Target, a metal-sulfur cluster assembly factor from Bacteroidota: METKAPDTLERVLETLKYIIDPEIGINIVDLGLVYKVTAEEERIYIELTLTTKGCPMSGTITTATQQILKRMFPTHGIEVELVWWPMWSPELITDEGRRQLDKM

Starting antibody Fv: VH: EVKLVESGEGLVKPGGSLKLSCAASGFTLSNYDMSWVRQTPEKRLDWVAYINRSRGRAYYADTVKGRFTISRDNARNTLYLQMSSLKSEDTAMYYCTRGGPRRYEPGIGVWGTGTTVTVSS VL: DIVMTQSQKFMSTSVGDRVSVTCKASQNVLNNLAWYQQKSGQSPKVVIYSASNRHSGVPDRFTGSGSGTDFTLTISNVQSEDLAEYFCHQDLFQPETFGGGTKLEIK

Backbone model:
Amino acid sequence: METKAPDTLERVLETLKYIIDPEIGINIVDLGLVYKVTAEEERIYIELTLTTKGCPMSGTITTATQQILKRMFPTHGIEVELVWWPMWSPELITDEGRRQLDKM
Amino acid sequence: EVKLVESGEGLVKPGGSLKLSCAASGFTLSNYDMSWVRQTPEKRLDWVAYINRSRGRAYYADTVKGRFTISRDNARNTLYLQMSSLKSEDTAMYYCTRGGPRRYEPGIGVWGTGTTVTVSS
Amino acid sequence: DIVMTQSQKFMSTSVGDRVSVTCKASQNVLNNLAWYQQKSGQSPKVVIYSASNRHSGVPDRFTGSGSGTDFTLTISNVQSEDLAEYFCHQDLFQPETFGGGTKLEIK
Repeated sequence: METKAPDTLERVLETLKYIIDPEIGINIVDLGLVYKVTAEEERIYIELTLTTKGCPMSGTITTATQQILKRMFPTHGIEVELVWWPMWSPELITDEGRRQLDKM
Repeated sequence: EVKLVESGEGLVKPGGSLKLSCAASGFTLSNYDMSWVRQTPEKRLDWVAYINRSRGRAYYADTVKGRFTISRDNARNTLYLQMSSLKSEDTAMYYCTRGGPRRYEPGIGVWGTGTTVTVSS
Repeated sequence: DIVMTQSQKFMSTSVGDRVSVTCKASQNVLNNLAWYQQKSGQSPKVVIYSASNRHSGVPDRFTGSGSGTDFTLTISNVQSEDLAEYFCHQDLFQPETFGGGTKLEIK
């Protein structure tokens, strides 16, 4: 029996996989949209990007990310920042993201 | 063409202070996340401090938190590390670093030439 | 903190051989893994980014592989100029962390 729970960083990353990019249908982690994950005692900070600057869904994705993290980590202050540098490219997609894209 | 050159090397006693500078050329410093990374005499690489490009949000390794301050002067295209309450374990070569040379390259794409800090009684 | 482990501190090889340097992350870092080469008296230089992509100008005898927690830098047809120390680095999670280094020696 495993006696060690996943740490906060691992739990944050797994939680972010629930957020789906609505244009592509793949979660934001496997699309390579998560640039930085910081977890402090009472704060979680996430840097995100999007596949296209000026995407009309940017507010929706940011809000959904804040909401799920606040639900899963209710004692933490949640900050999500959209960043545009470095620019996203398909080379950032994970192996799992590529497998999912191949099924489409 | 892209260069990072550190300065401010010094020999200081425990408890002392020192300020390192990093002159950036060939790029606009405020467009990139910047960091300080140090290499101990045992050749271990330790990340020290980070400042993000947009709002200047800073994050510090636990071993230096409260003692070191990262900052930048966009007009001078220069990154700084203010060090105080120095300890012997802070002895290292200090590198100024920029995020990847290309937009999608994680890790450190540009390393400075390094400057030595020695803390010895 | 994410611990990056390079289990071999020293490796000896001969010109023309194939050598593999390993790196293990204490948890999933996706493919956010870089390899640096540091020759004596020099600053580190990036060799591999995103686990498997060669940085511009790096010979194709350098190959990165792996994802998640287990990563490998392979140098085929080792040349005398490959004498250096090699470090892995993850930058997804803060604090960013480095492996302890692997020093490659030519017999």

The site centers on the target's strands at Y35–T38, R43–E47 and E79–E81. A hydrophobic patch (L9, L13, V29, V34, V37) lies to one side, and a loop and helix spanning W85–L92 lie to another. Antibody residues are numbered sequentially along each chain and labeled heavy-chain or light-chain; the residues they contact belong to the target. All structures and binding effects described here are computed, and none is measured.

## Candidate 1

The substitutions are heavy-chain S54→N in CDR-H2 and Y104→G in CDR-H3. S54 hydrogen-bonds to E81, while Y104 only grazes P86 and M87.

Predicted binding is weaker, so the starting design remains the running best. N54 keeps the bond to E81, and G104 makes no lasting contact. Heavy-chain N52 loses its bond to E81, R53 leaves W85 and R57 leaves Y45, suggesting that CDR-H2 sits less snugly.

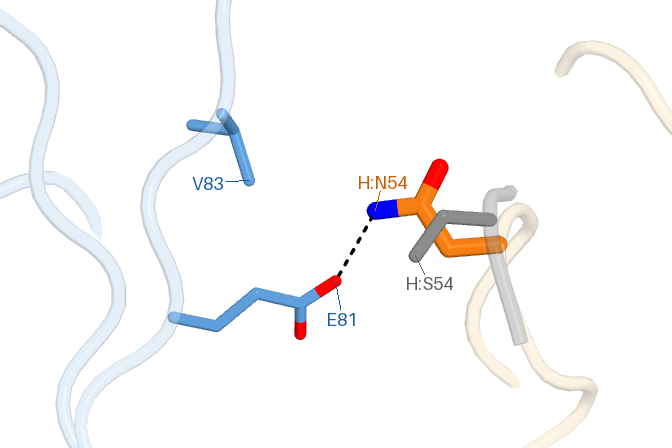
Heavy-chain S54→N beside target E81 and V83, with the old side chain gray, the new one orange and target residues blue. Dashes in these pictures mark polar contacts in a single prediction; only those that persist from model to model count as bonds in the text.

## Candidate 2

This candidate combines heavy-chain Y32→H with light-chain N32→Q. Neither original residue touches the target consistently.

It comes out ahead in the prediction and becomes the running best. H32 still makes no contact, but Q32 hydrogen-bonds to the V34 backbone, plausibly because glutamine reaches one carbon farther. Heavy-chain R103 gains a backbone bond with M87. These gains may outweigh two light-chain losses, the N53 bond to E91 and the D91 salt bridge with K36.

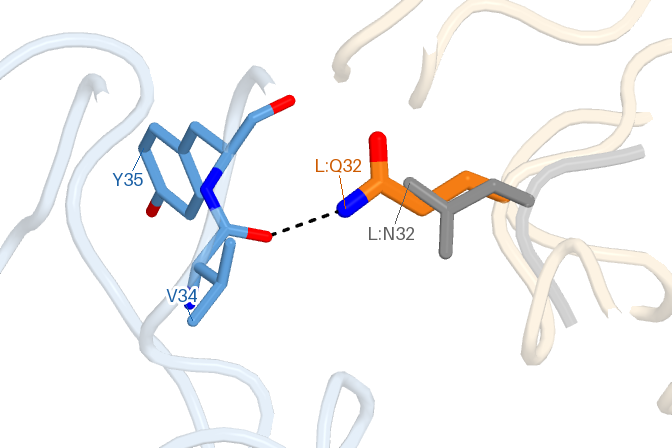
Light-chain N32→Q near target V34 and Y35.

## Candidate 3

Heavy-chain R57→D accompanies heavy-chain P106→L. R57 lies against Y45 and forms a salt bridge with E79, although it is also near the positive R43. P106, in CDR-H3, rests on P86.

Predicted binding is much weaker, and both substitutions are dropped. L106 contacts Y35, P86 and L92, but D57 gives up the packing and salt bridge and puts a negative charge beside E79. This repulsion is the likelier cause.

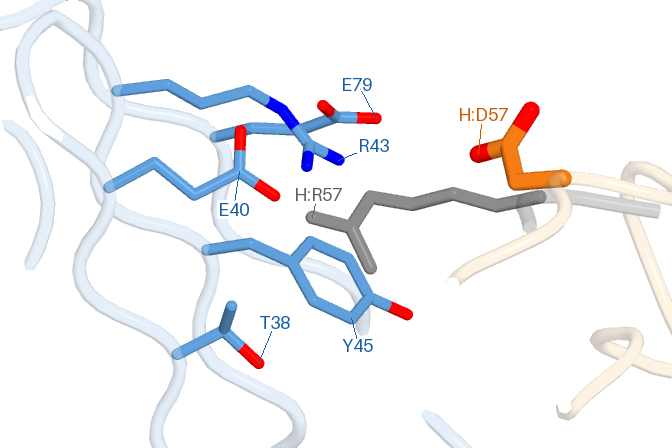
Heavy-chain R57→D among target T38, E40, R43, Y45 and E79.

## Candidate 4

Next come heavy-chain N52→H and G100→L. N52 hydrogen-bonds to Y45 and E81, and G100 just brushes W85.

The candidate falls behind the running best in the prediction. H52 preserves both bonds and adds packing on Y45, while L100 gains no real contact. Heavy-chain R102 picks up Y35, but heavy-chain Y50, R53 and R55 lose K36, W85 and E81, respectively. The added bulk may displace these neighbors.

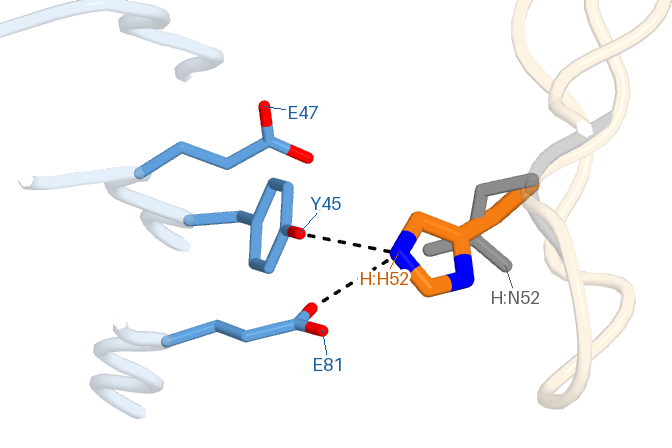
Heavy-chain N52→H near target Y45, E47 and E81, with the earlier binder overlaid on the new pose.

## Candidate 5

Heavy-chain N52→V is paired with R53→Q next door. N52 bonds to Y45 and E81, while R53 lies on W85 and hydrogen-bonds to its backbone.

Predicted binding weakens, and neither substitution is kept. V52 touches Y45 but has no side-chain group for hydrogen bonding. The shorter Q53 leaves W85 and hardly reaches E81. The loss of polar anchors at both positions probably loosens CDR-H2.

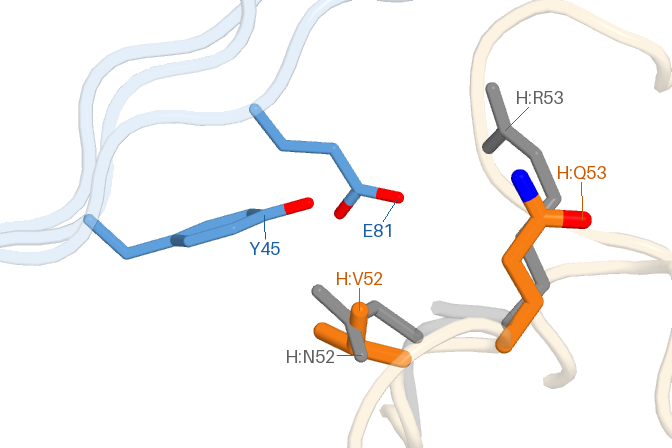
Heavy-chain R53→Q and N52→V near target Y45 and E81, with the earlier binder overlaid on the new pose.

## Candidate 6

The substitutions are heavy-chain Y50→Q and light-chain F93→V. Y50 packs against K36 and hydrogen-bonds to E47. F93, in CDR-L3, covers L9, L13 and V37.

This pair comes out far behind in the prediction and is discarded. Q50 has no stable contact, and V93 reaches only L9. Both aromatic rings probably supply surface coverage that the smaller side chains cannot, though their separate contributions are unresolved.

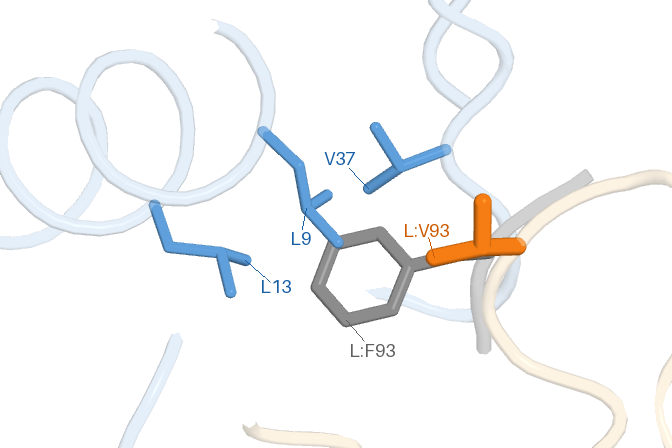
Light-chain F93→V at target L9, L13 and V37.

## Candidate 7

Light-chain L30→G is combined with light-chain L92→F. L30, in CDR-L1, contacts L13, V29 and T94. L92 also sits on L13, and its backbone hydrogen-bonds with that of V37.

Predicted binding is far weaker, leaving the running best unchanged. The model cannot place this antibody reliably, so its contacts are unknown. Glycine removes a hydrophobic side chain, and phenylalanine may fit poorly where leucine sat.

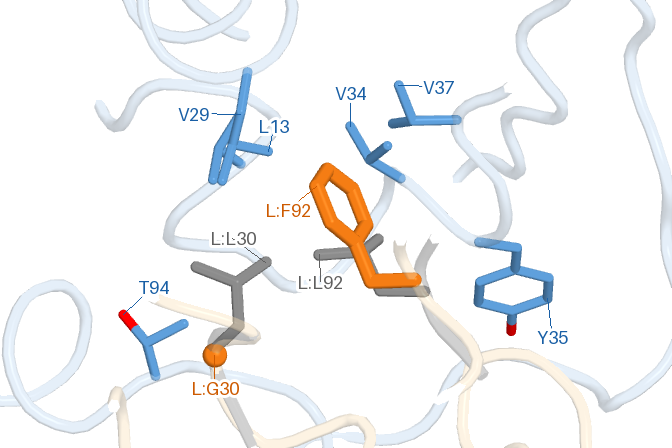
Light-chain L92→F and L30→G, overlaid on the earlier design's pose, near target L13, V29, V34, Y35, V37 and T94.

## Candidate 8

Here the light chain receives Q32→I and F93→Y. Q32 bonds to the V34 backbone, and F93 contacts L9, L13 and V37.

The prediction puts this candidate behind, and it is set aside. I32 cannot make the hydrogen bond and loses touch with the target. Y93 retains L9 and V37 but not L13, perhaps because its hydroxyl suits the nonpolar patch poorly. Light-chain N53 regains E91, while heavy-chain R55, R57 and P106 each lose packing.

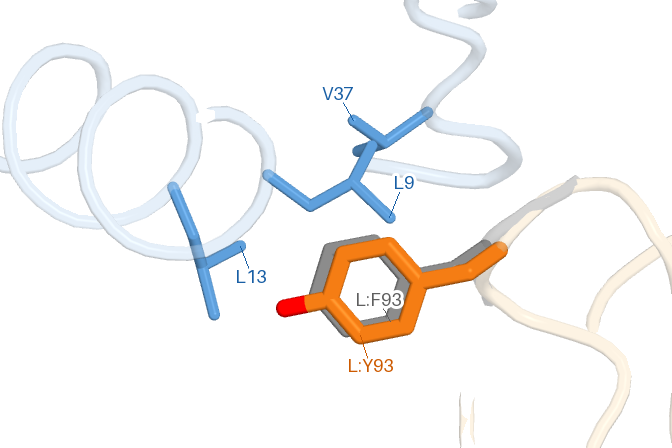
Light-chain F93→Y at target L9, L13 and V37.

## Candidate 9

Two CDR-H3 prolines change, through heavy-chain P101→E and P106→F. P101 has no regular partner, and P106 touches P86.

Predicted binding is stronger, and both substitutions enter the running best. E101 stays clear of the target, while F106 spans Y35, P86 and L92. Light-chain Q32 shifts its backbone partner from V34 to Y35 and packs there, and light-chain N53 bonds to E91 again. Broader hydrophobic contact at 106 is a plausible source of the gain. Leucine reaches the same three residues in candidate 3, where R57→D may mask any benefit.

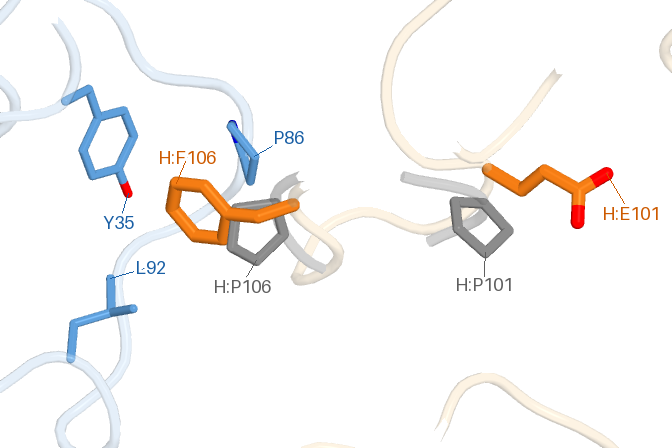
Heavy-chain P106→F and P101→E, with target Y35, P86 and L92.

## Candidate 10

This candidate carries heavy-chain S54→F and R102→Q. S54 hydrogen-bonds to E81, and R102 makes only glancing contact with W85.

It comes out behind in the prediction and is not retained. F54 lies against E81 and V83 without the hydrogen bond, and Q102 remains marginal. A ring beside a carboxylate may be a poor exchange for a hydrogen-bond donor, although removing the arginine's charge could also matter.

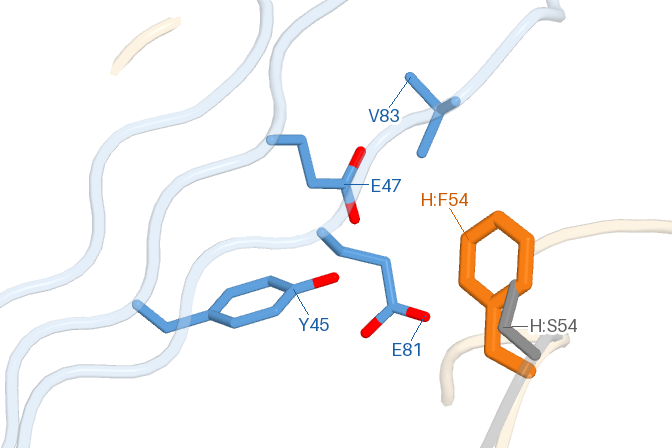
Heavy-chain S54→F near target Y45, E47, E81 and V83.

## Candidate 11

Heavy-chain E101→N is tested with light-chain Q32→Y. E101 has no steady contact, whereas Q32 packs on Y35 and bonds to its backbone.

Predicted binding drops sharply, so the running best stands. N101 remains out of contact. Y32 bonds to the V34 backbone and touches V34 and Y35, which does not itself explain the drop. However, heavy-chain R103 loses W85 and M87, and light-chain N53 loses E91. Either the larger ring or the change within CDR-H3 may disturb the fit along W85–L92.

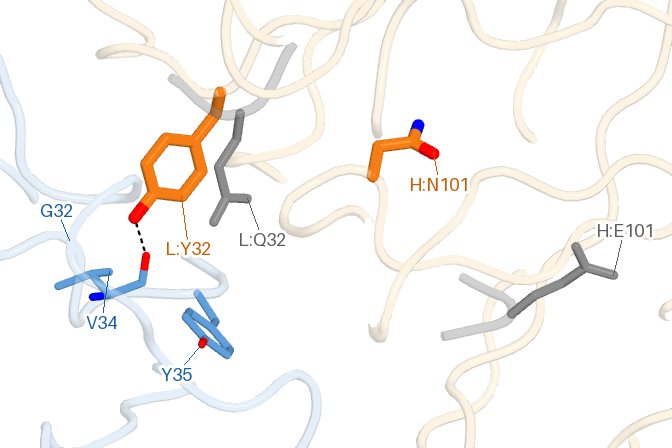
Light-chain Q32→Y and heavy-chain E101→N, with target G32, V34 and Y35.

## Candidate 12

The substitutions are heavy-chain G100→D and light-chain Q94→D. G100 skims W85. Q94 packs against K36 and T38, hydrogen-bonds to T38 and pairs its backbone with V37.

The candidate lands far behind in the prediction and is dropped. D94 keeps all these contacts and adds a salt bridge with K36, while D100 still scarcely meets W85, so the local contacts do not account for the result. Heavy-chain Y104 gains W88, but heavy-chain Y50 loses E47, heavy-chain R103 loses W85 and light-chain Q32 stops packing on Y35. Two added negative charges may be costly against an acidic target, or position 100 may need glycine's flexibility.

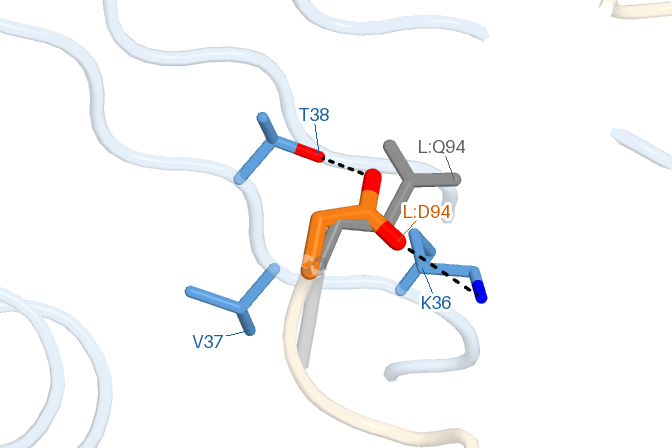
Light-chain Q94→D beside target K36, V37 and T38.

## Candidate 13

Heavy-chain S54→N and Y104→G are applied to the present running best. S54 bonds to E81, and Y104 now rests on M87 and S89.

The pair comes out ahead in the prediction and is carried forward. N54 both bonds to and packs against E81. G104 takes over the backbone bond with M87 from heavy-chain R103, which leaves W85, settles on W88 and S89 and bonds to the W88 backbone. Glycine probably lets CDR-H3 approach this loop more closely. The same pair falls behind in candidate 1, so its predicted benefit depends on the intervening substitutions, perhaps those in CDR-H3.

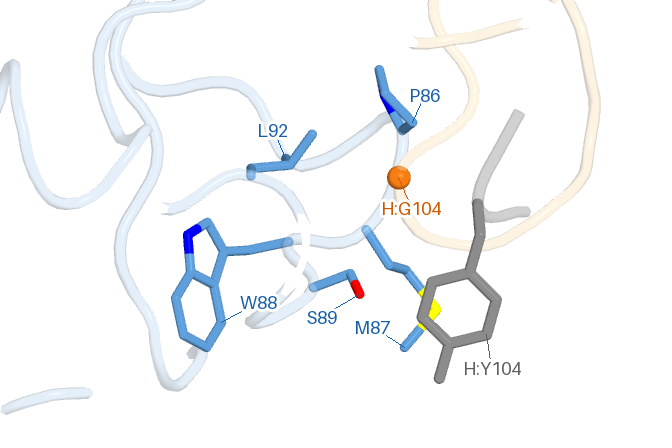
Heavy-chain Y104→G near target P86, M87, W88, S89 and L92.

## Candidate 14

Heavy-chain Y50→A is combined with light-chain L92→S. Y50 lies against K36, while L92 contacts L13 and V34 and shares a backbone bond with V37.

Much weaker binding is predicted, and neither substitution is adopted. No dependable pose emerges from which to read new contacts. Shrinking both side chains presumably removes packing at the center of the site.

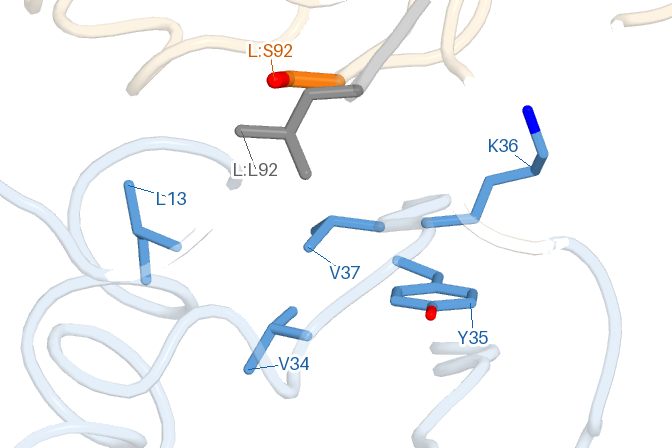
Light-chain L92→S, overlaid on the earlier design's pose, near target L13, V34, Y35, K36 and V37.

## Candidate 15

This candidate has heavy-chain G104→Y and light-chain D91→S. G104 makes a backbone bond with M87, and the D91 backbone bonds to K36.

Predicted binding is weaker than for the running best, which is retained. S91 preserves the bond to K36. Y104 touches S89 but lacks the M87 bond, and heavy-chain R103 loses its hold on W88 and S89. This supports a role for glycine at 104, though losing the negative charge near K36 may contribute.

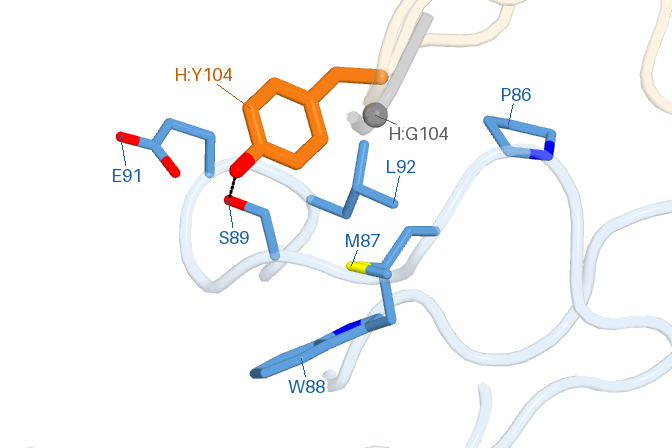
Heavy-chain G104→Y near target P86, M87, W88, S89, E91 and L92.

## Candidate 16

The substitutions, both in CDR-L2, are light-chain S50→M and N53→Y. S50 lightly touches target L92, and N53 hydrogen-bonds to E91.

The candidate comes out behind in the prediction and is not kept. M50 packs on target L92, and Y53 lies against E91 without bonding to it. The extra packing apparently fails to compensate for the lost polar contact.

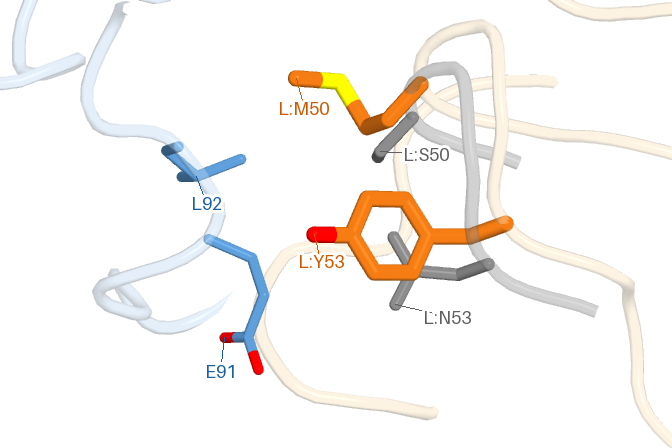
Light-chain N53→Y and S50→M beside target E91 and L92.

## Final design and target preferences

The best design overall is candidate 13, with much stronger predicted binding than the start and a confidently modeled interface. It carries heavy-chain Y32→H, S54→N, P101→E, Y104→G and P106→F, together with light-chain N32→Q.

Final sequence: VH: EVKLVESGEGLVKPGGSLKLSCAASGFTLSNHDMSWVRQTPEKRLDWVAYINRNRGRAYYADTVKGRFTISRDNARNTLYLQMSSLKSEDTAMYYCTRGGERRGEFGIGVWGTGTTVTVSS VL: DIVMTQSQKFMSTSVGDRVSVTCKASQNVLNQLAWYQQKSGQSPKVVIYSASNRHSGVPDRFTGSGSGTDFTLTISNVQSEDLAEYFCHQDLFQPETFGGGTKLEIK

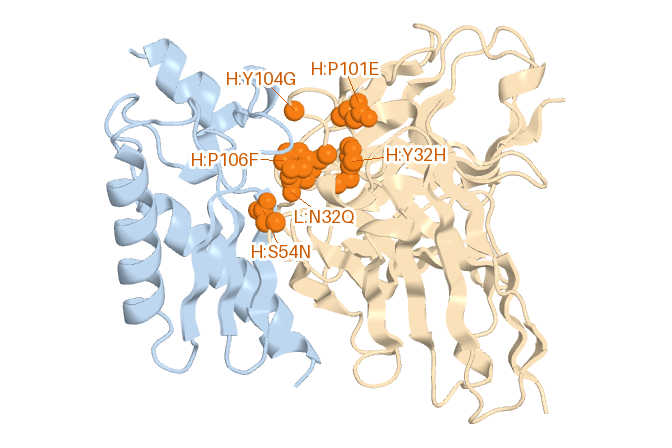
The final complex, with the target pale blue, the binder pale orange and side chains that differ from the start as orange spheres.

Because substitutions come in pairs, preferences at single positions are inferences. On the hydrophobic patch around L13, the predictions favor leucines at light-chain 30 and 92 and phenylalanine at 93. Along the adjoining strand, they favor light-chain Q32 bonding to the Y35 backbone and light-chain L92 and Q94 pairing with V37. Target K36 is held by heavy-chain Y50 and light-chain D91 and E96.

Near Y45, E79 and E81, the predictions favor small polar residues at heavy-chain 52 and 54 and a positive arginine at 57, with heavy-chain R53 on W85. Along P86–L92, they favor heavy-chain R103, a flexible glycine at 104 in the final CDR-H3 and a large hydrophobic side chain at 106, with light-chain N53 bonding to E91.

The predictions disfavor shrinking the main packing residues, placing negative charge beside E79, and exchanging hydrogen bonds to E81 or E91 for aromatic bulk. An added local contact is not enough when neighboring residues lose theirs.